Editing a minibinder against a HicB-like antitoxin

The target is a HicB-like antitoxin domain-containing protein from Lactobacillus: MVFVVYPAILDDSENEKEYYTVTFPDVTGAITDGNGEGEAMARGSEILGAFLYDLPKDQLPVPTDIEVVRRNNPDKLVVPIFADLEKARRETKPATVKKIRRYLVIWLIKLKKLELIFLKL

The starting design is a 65-residue minibinder: MSEKEKKIEELRKAAEELREFLKKLGLPNPEKITFYSLRRFSEPTLEKMNKKLGKVVEKAEKVAQ

Here is the predicted structure of the unmutated complex.
Amino acid sequence: MVFVVYPAILDDSENEKEYYTVTFPDVTGAITDGNGEGEAMARGSEILGAFLYDLPKDQLPVPTDIEVVRRNNPDKLVVPIFADLEKARRETKPATVKKIRRYLVIWLIKLKKLELIFLKL
Amino acid sequence: MSEKEKKIEELRKAAEELREFLKKLGLPNPEKITFYSLRRFSEPTLEKMNKKLGKVVEKAEKVAQ
């Protein structure tokens, strides 16, 4: 069993109250969101697994002390979030790859449209 | 401030919001985003990325009108 725990910052200051943007100081790019603490923490655990499942143990980031994170973020909710990396490794599926491909195609279409608009300006 | 100038400022703000969101995700600028840079994100996050780029396109269309 490979369980990891990282401090997470739950920030609703730019959202409706209790709608959190979730970030991890130790896992760059692991960002998600959730309505209420429960959804935020569940999605946070999912994104930790998605970011870390394919790393060898010696490449896992070292968690920052949660009290340091709290001192640096005094007006935000800071909580520990755990992930089961063995479960994440077993559950990564080809459907995830197909999903990402679809979003990338949409992204590229929008970039092309933006490029064409700028040529007309 | 003219109507055209207001539309340009709205476009600038939308582009900055997109850039800041991508920065928080550890992603490169929009032209360099690849399949492998996205594979770790949840569907709601990917949808939010696409919505923010869509907002930039929308504001750019309004400037071009």

The site centers on the target helix bearing Y103 and W107. The binder's third helix runs along it, from target K99 to L121, while side chains from the binder's first helix and following loop gather around W107. Every structure and every change in binding described here comes from computation, not experiment. Each round edits the binder and is compared with the parent sequence, the best design up to that point.

Round 1. What does L46->E do? Binder L46, in the third helix, packs against target K99 and Y103. Prediction: The variant ranks far worse, and the parent sequence stays. No reliable bound pose emerges. Leucine probably covers the tyrosine ring and the lysine's carbon chain, where a carboxylate would be costly to bury.

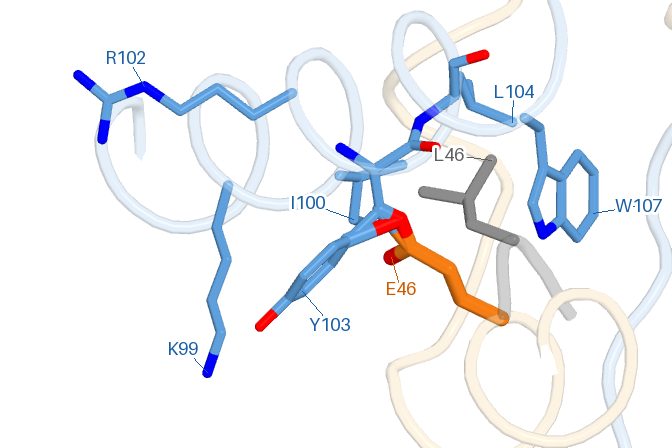
L46->E near target K99 and Y103, with the old side chain gray, the new one orange and target residues blue. The close-ups each come from a single predicted structure, whose polar contacts are dashed; the text counts only contacts that most of the models share.

Round 2. How does Y36->H fare? Binder Y36, in the second helix, has no consistent contact with the target. Prediction: The edit is favored by the calculation and joins the parent sequence. H36 hydrogen-bonds to target T32 and E46 and rests against R43. Nearby, binder K32 and T34 gain hydrogen bonds to the target's E14 backbone and D33, respectively. The smaller ring, able to donate and accept hydrogen bonds, seems to suit this polar patch.

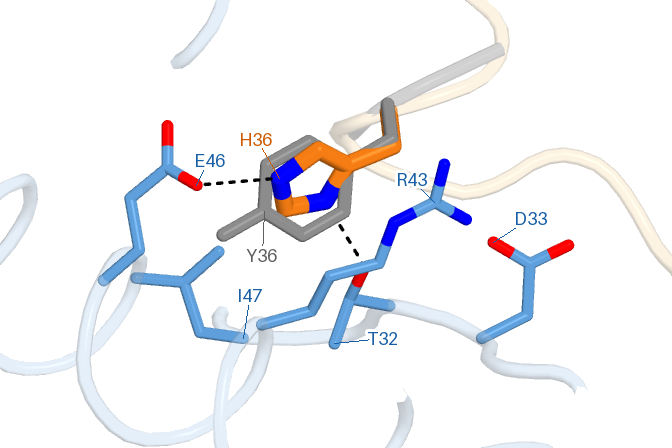
Y36->H near target T32, R43 and E46, with the old binder laid onto the new pose.

Round 3. What follows from L22->F? Binder L22, in the first helix, lies against target W107. Prediction: The rank is about the same, so leucine stays. F22 also touches W107. Binder E47 gains a hydrogen bond to target Y103, while binder N50 loses several contacts. The larger ring brings no evident net gain.

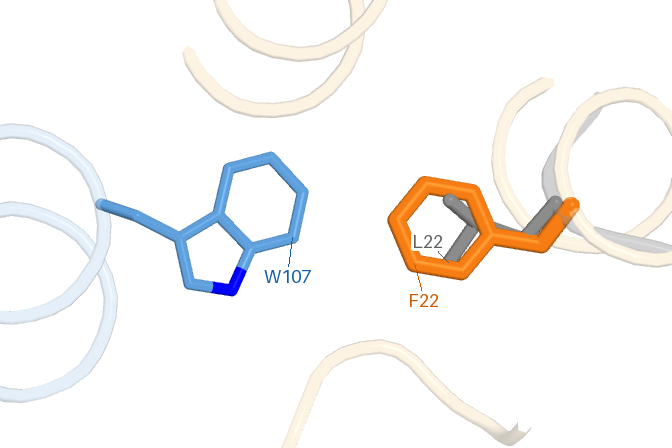
L22->F beside target W107.

Round 4. What happens with F35->S? In the parent sequence, binder F35 of the second helix nestles among target I47, A50, F51 and I100, and its backbone hydrogen-bonds to that of target I31. Prediction: This edit is predicted to weaken binding and is dropped. Serine keeps the backbone bond and adds its own to I31, but packs only against I47. Binder H36 also loses its hydrogen bonds. An extra polar contact apparently cannot repay an emptied hydrophobic pocket.

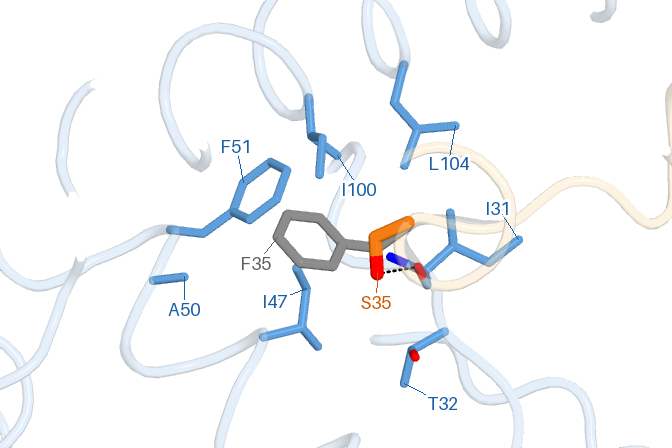
F35->S among target I31, I47, A50, F51 and I100.

Round 5. How does L46->E fare with H36 in place? Binder L46 still sits against target K99 and Y103. Prediction: The variant is far inferior by the score and is discarded. Again the model finds no dependable pose, suggesting that the contacts around H36 cannot offset a charge in this nonpolar spot.

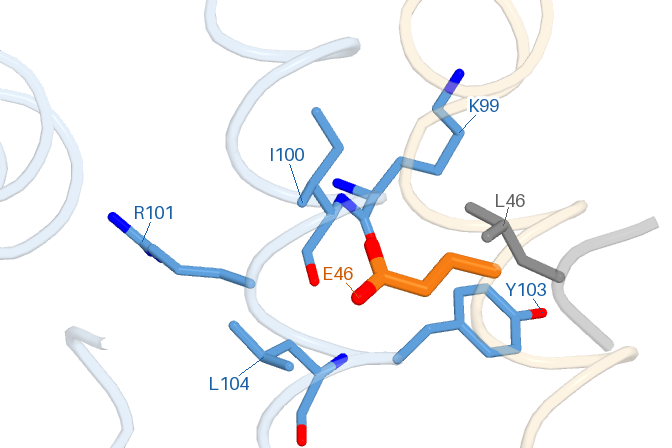
L46->E near target K99 and Y103, with the variant laid onto the parent's pose.

Round 6. What is the effect of N50->L? Binder N50, in the third helix, hydrogen-bonds to the backbone of target Y103 and W107 and packs against I106 and W107. Its own backbone bonds to target K110. Prediction: The calculation strongly disfavors the edit, and asparagine remains. The bound pose becomes uncertain. Leucine is similar in size, but its side chain cannot hydrogen-bond, which may leave polar target groups without partners.

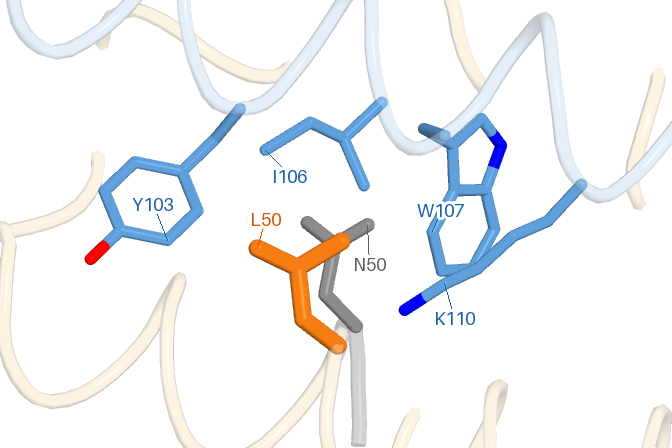
N50->L near target Y103, W107 and K110, with the variant laid onto the parent's pose.

Round 7. What about N50->E? This replaces the same binder amide, bonded to the backbone of target Y103 and W107, with an acid. Prediction: The score is essentially unchanged, and the parent sequence stands. E50 gives up those bonds but forms a salt bridge with target K110 and packs against Y103, I106 and K110. One kind of polar pairing can apparently replace another here.

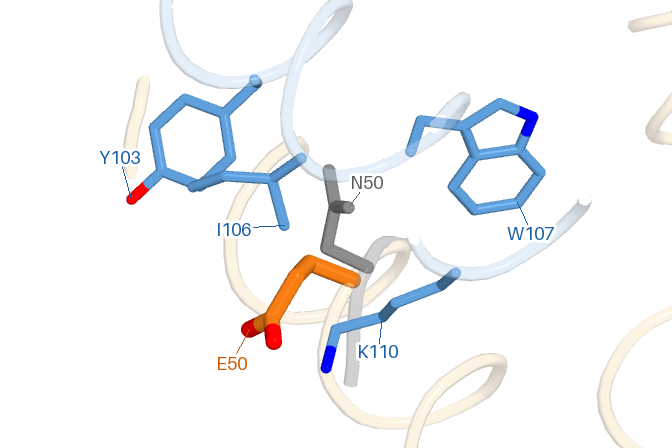
N50->E beside target Y103, I106, W107 and K110.

Round 8. How does H36->V compare? Binder H36 hydrogen-bonds to target T32 and E46 and leans on R43. Prediction: The variant ranks worse, so histidine is kept. Valine only grazes T32, and binder T34 and F41 lose hydrogen bonds to target D33 and K99, respectively. Taken with the original tyrosine, this suggests that the position needs both suitable reach and well-placed polar atoms.

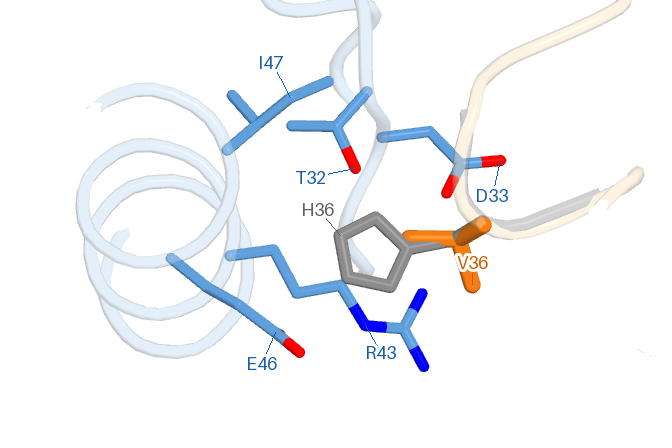
H36->V near target T32, D33, R43 and E46.

Round 9. What does E31->K do? Binder E31, in the loop after the first helix, just brushes target L111. Prediction: The edit is predicted to boost binding and is carried forward. K31 likewise only brushes L111, so the contacts do not explain the gain. Reversing the charge near acidic target E14 may help.

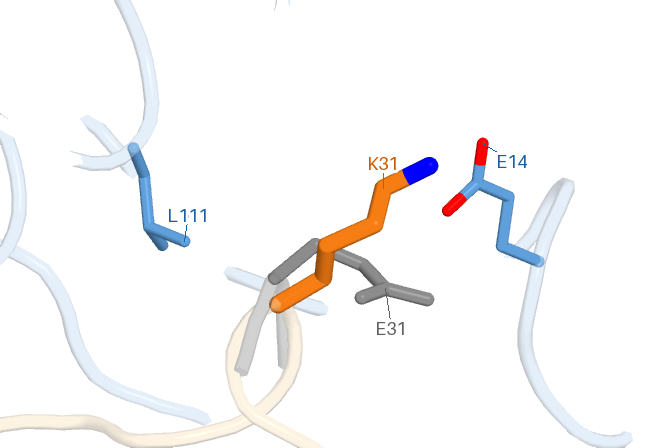
E31->K near target E14 and L111.

Round 10. What comes of K51->E? Binder K51 is in the third helix and makes no lasting contact with the target. Prediction: The calculation shows no real preference, and lysine stays. E51 makes no lasting contact either, consistent with an exposed position that accepts either charge.

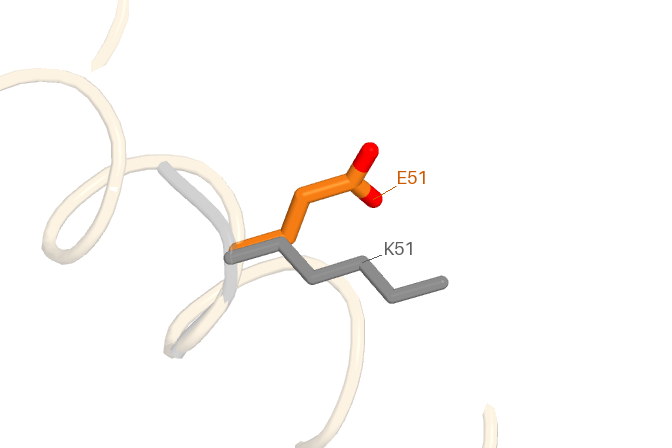
K51->E, with no target residue close enough to be drawn.

Round 11. What comes of K48->E? Binder K48, a turn earlier in that helix, also has no regular partner on the target. Prediction: The variant is superior by the score and becomes the parent sequence. E48 has no such partner either, leaving the gain unexplained by direct contact. A longer-range attraction to the lysine- and arginine-rich target helix is possible, although the same swap at binder position 51 makes little difference.

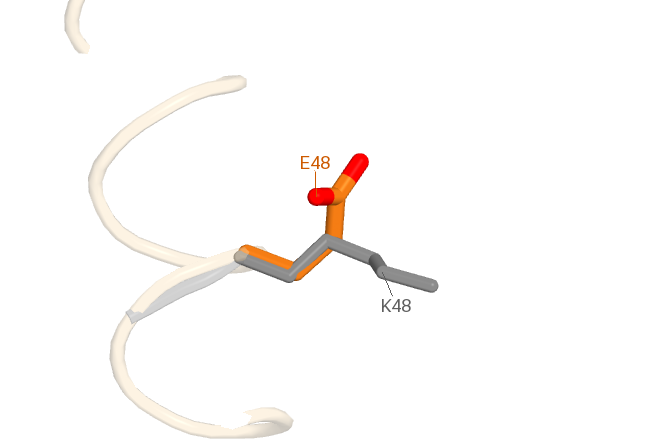
K48->E, with no target residue near enough to appear.

Round 12. How does M49->L fare? Binder M49, in the third helix, presses against target W107. Prediction: The edit is predicted to weaken binding greatly and is set aside. L49 still touches W107, and binder L38 now does too, but binder L18 and L22 lose that contact and P30 loses its backbone hydrogen bond to it. Branched leucine probably disturbs a cluster into which flexible methionine fits.

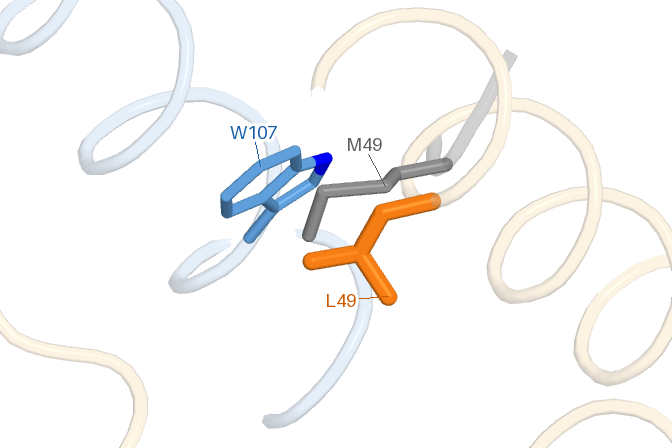
M49->L beside target W107.

Round 13. What does N50->L do now that the binder carries K31 and E48? Binder N50 still bonds to the backbone of target Y103 and W107. Prediction: The variant ranks worse and is not kept. This time there is a pose, with L50 against target Y103, I106, W107 and K110, but the position's hydrogen bonds are gone and binder L18 leaves W107. Packing alone seems a poor substitute for the polar pairing that asparagine or glutamate offers.

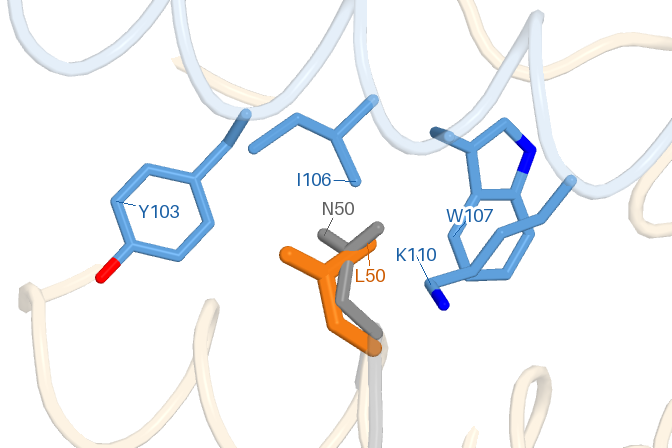
N50->L beside target Y103, I106, W107 and K110.

Round 14. What happens with F35->Y? Binder F35 occupies the pocket lined by target I47, A50, F51 and I100. Prediction: The two rank about equally, and phenylalanine remains. Y35 loses contact with F51 but keeps the other packing and the backbone bond to target I31. Compared with serine, this suggests that the ring matters and an added hydroxyl is tolerated.

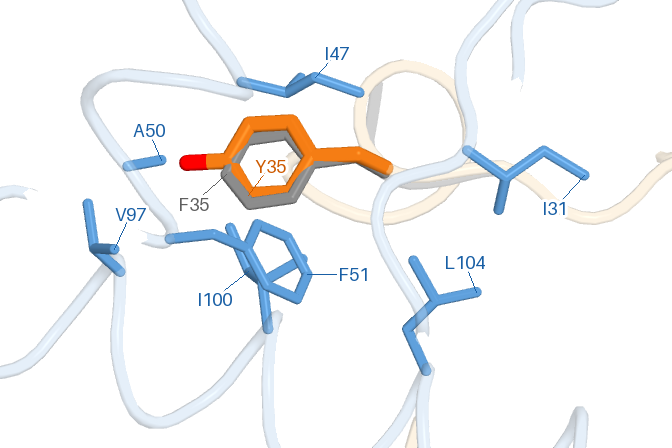
F35->Y among target I31, I47, A50, F51 and I100.

Round 15. What is the effect of I33->K? Binder I33, in the loop before the second helix, rests on target W107. Prediction: The edit is predicted to diminish binding sharply, so isoleucine stays. K33 still reaches W107, but binder P30 loses its packing there, N50 loses its bond to the W107 backbone, and F35 parts from target F51. A long, charged side chain likely unsettles this hydrophobic cluster.

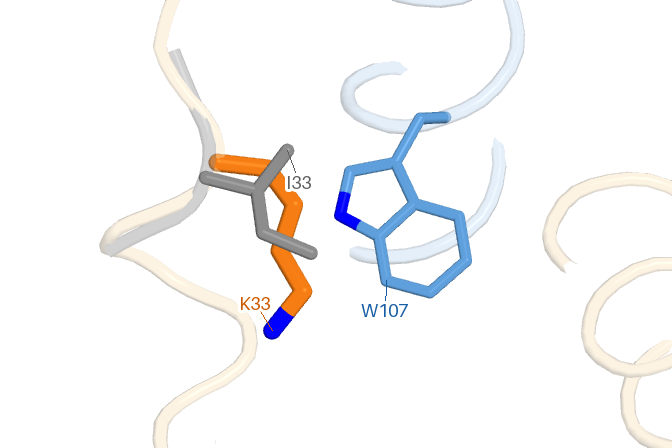
I33->K beside target W107.

Round 16. How does E43->I compare? Binder E43, early in the third helix, forms a salt bridge with target R102, hydrogen-bonds to Y103, and packs against K99 and Y103. Prediction: The variant is far inferior by the score and is dropped. Isoleucine retains the packing but neither polar contact. Binder E47 picks up a hydrogen bond to Y103, which points to the lost R102 salt bridge as a likely cause.

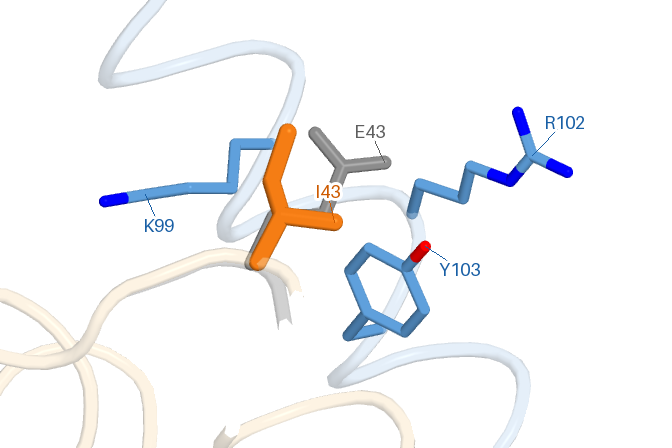
E43->I near target K99, R102 and Y103.

Round 17. What follows from L22->M? Binder L22 contacts target W107 from the first helix. Prediction: The rank hardly moves, and the parent sequence is retained. M22 keeps that contact, though a salt bridge between binder K31 and target E14, present in the current parent, disappears. As with phenylalanine, the position seems to accept different hydrophobic shapes.

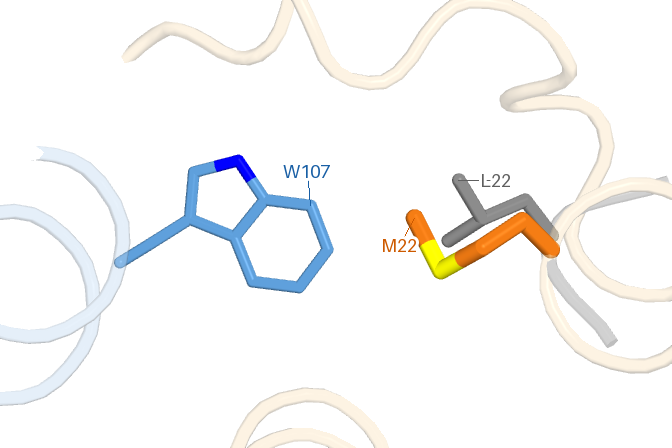
L22->M beside target W107.

Round 18. What does L53->Y do? Binder L53, in the third helix, fits among target W107, K110 and L111. Prediction: The edit is heavily disfavored by the calculation, and leucine is kept. Y53 touches W107 and K110 but not L111. Binder L38 and N50 gain contacts with W107, while L18 and L22 lose theirs and P30 loses its hydrogen bond. The bulky ring probably crowds the space around the tryptophan.

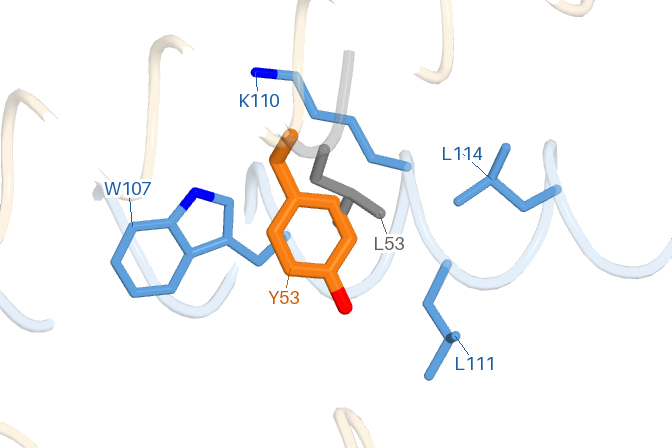
L53->Y near target W107, K110 and L111.

The best design carries Y36->H, E31->K and K48->E. It ranks far better than the start and has a confidently predicted interface: MSEKEKKIEELRKAAEELREFLKKLGLPNPKKITFHSLRRFSEPTLEEMNKKLGKVVEKAEKVAQ

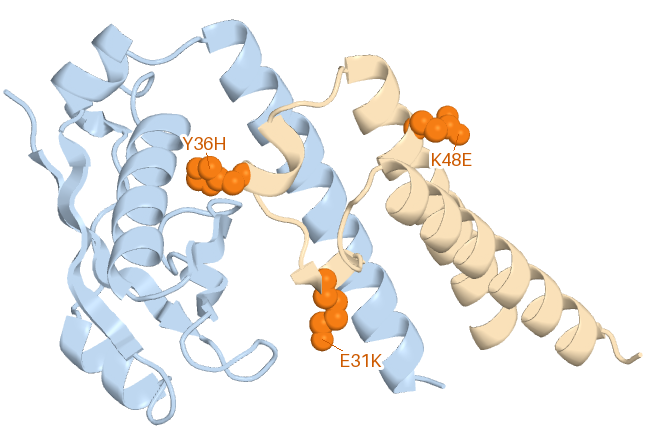
The final complex, with the target pale blue, the binder pale orange and side chains that differ from the start as orange spheres.

For this target, the predictions favor a closely fitted hydrophobic shell around W107, built from binder L18, L22, P30, I33, M49 and L53. Position 22 tolerates other hydrophobic side chains, but lysine at 33, leucine at 49 and tyrosine at 53 are best avoided. They also favor an aromatic ring at binder 35, in the pocket by target I47 and I100, and leucine rather than an acid at binder 46, against target K99 and Y103.

Polar contacts carry much of the rest: glutamate at binder 43 for target R102 and Y103, histidine at binder 36 for target T32 and E46, and asparagine or glutamate at binder 50 for the target helix's backbone or K110. The aliphatic replacements tried at these positions are all disfavored. At the binder's margins, the calculation prefers lysine at 31 and glutamate at 48, for less certain reasons.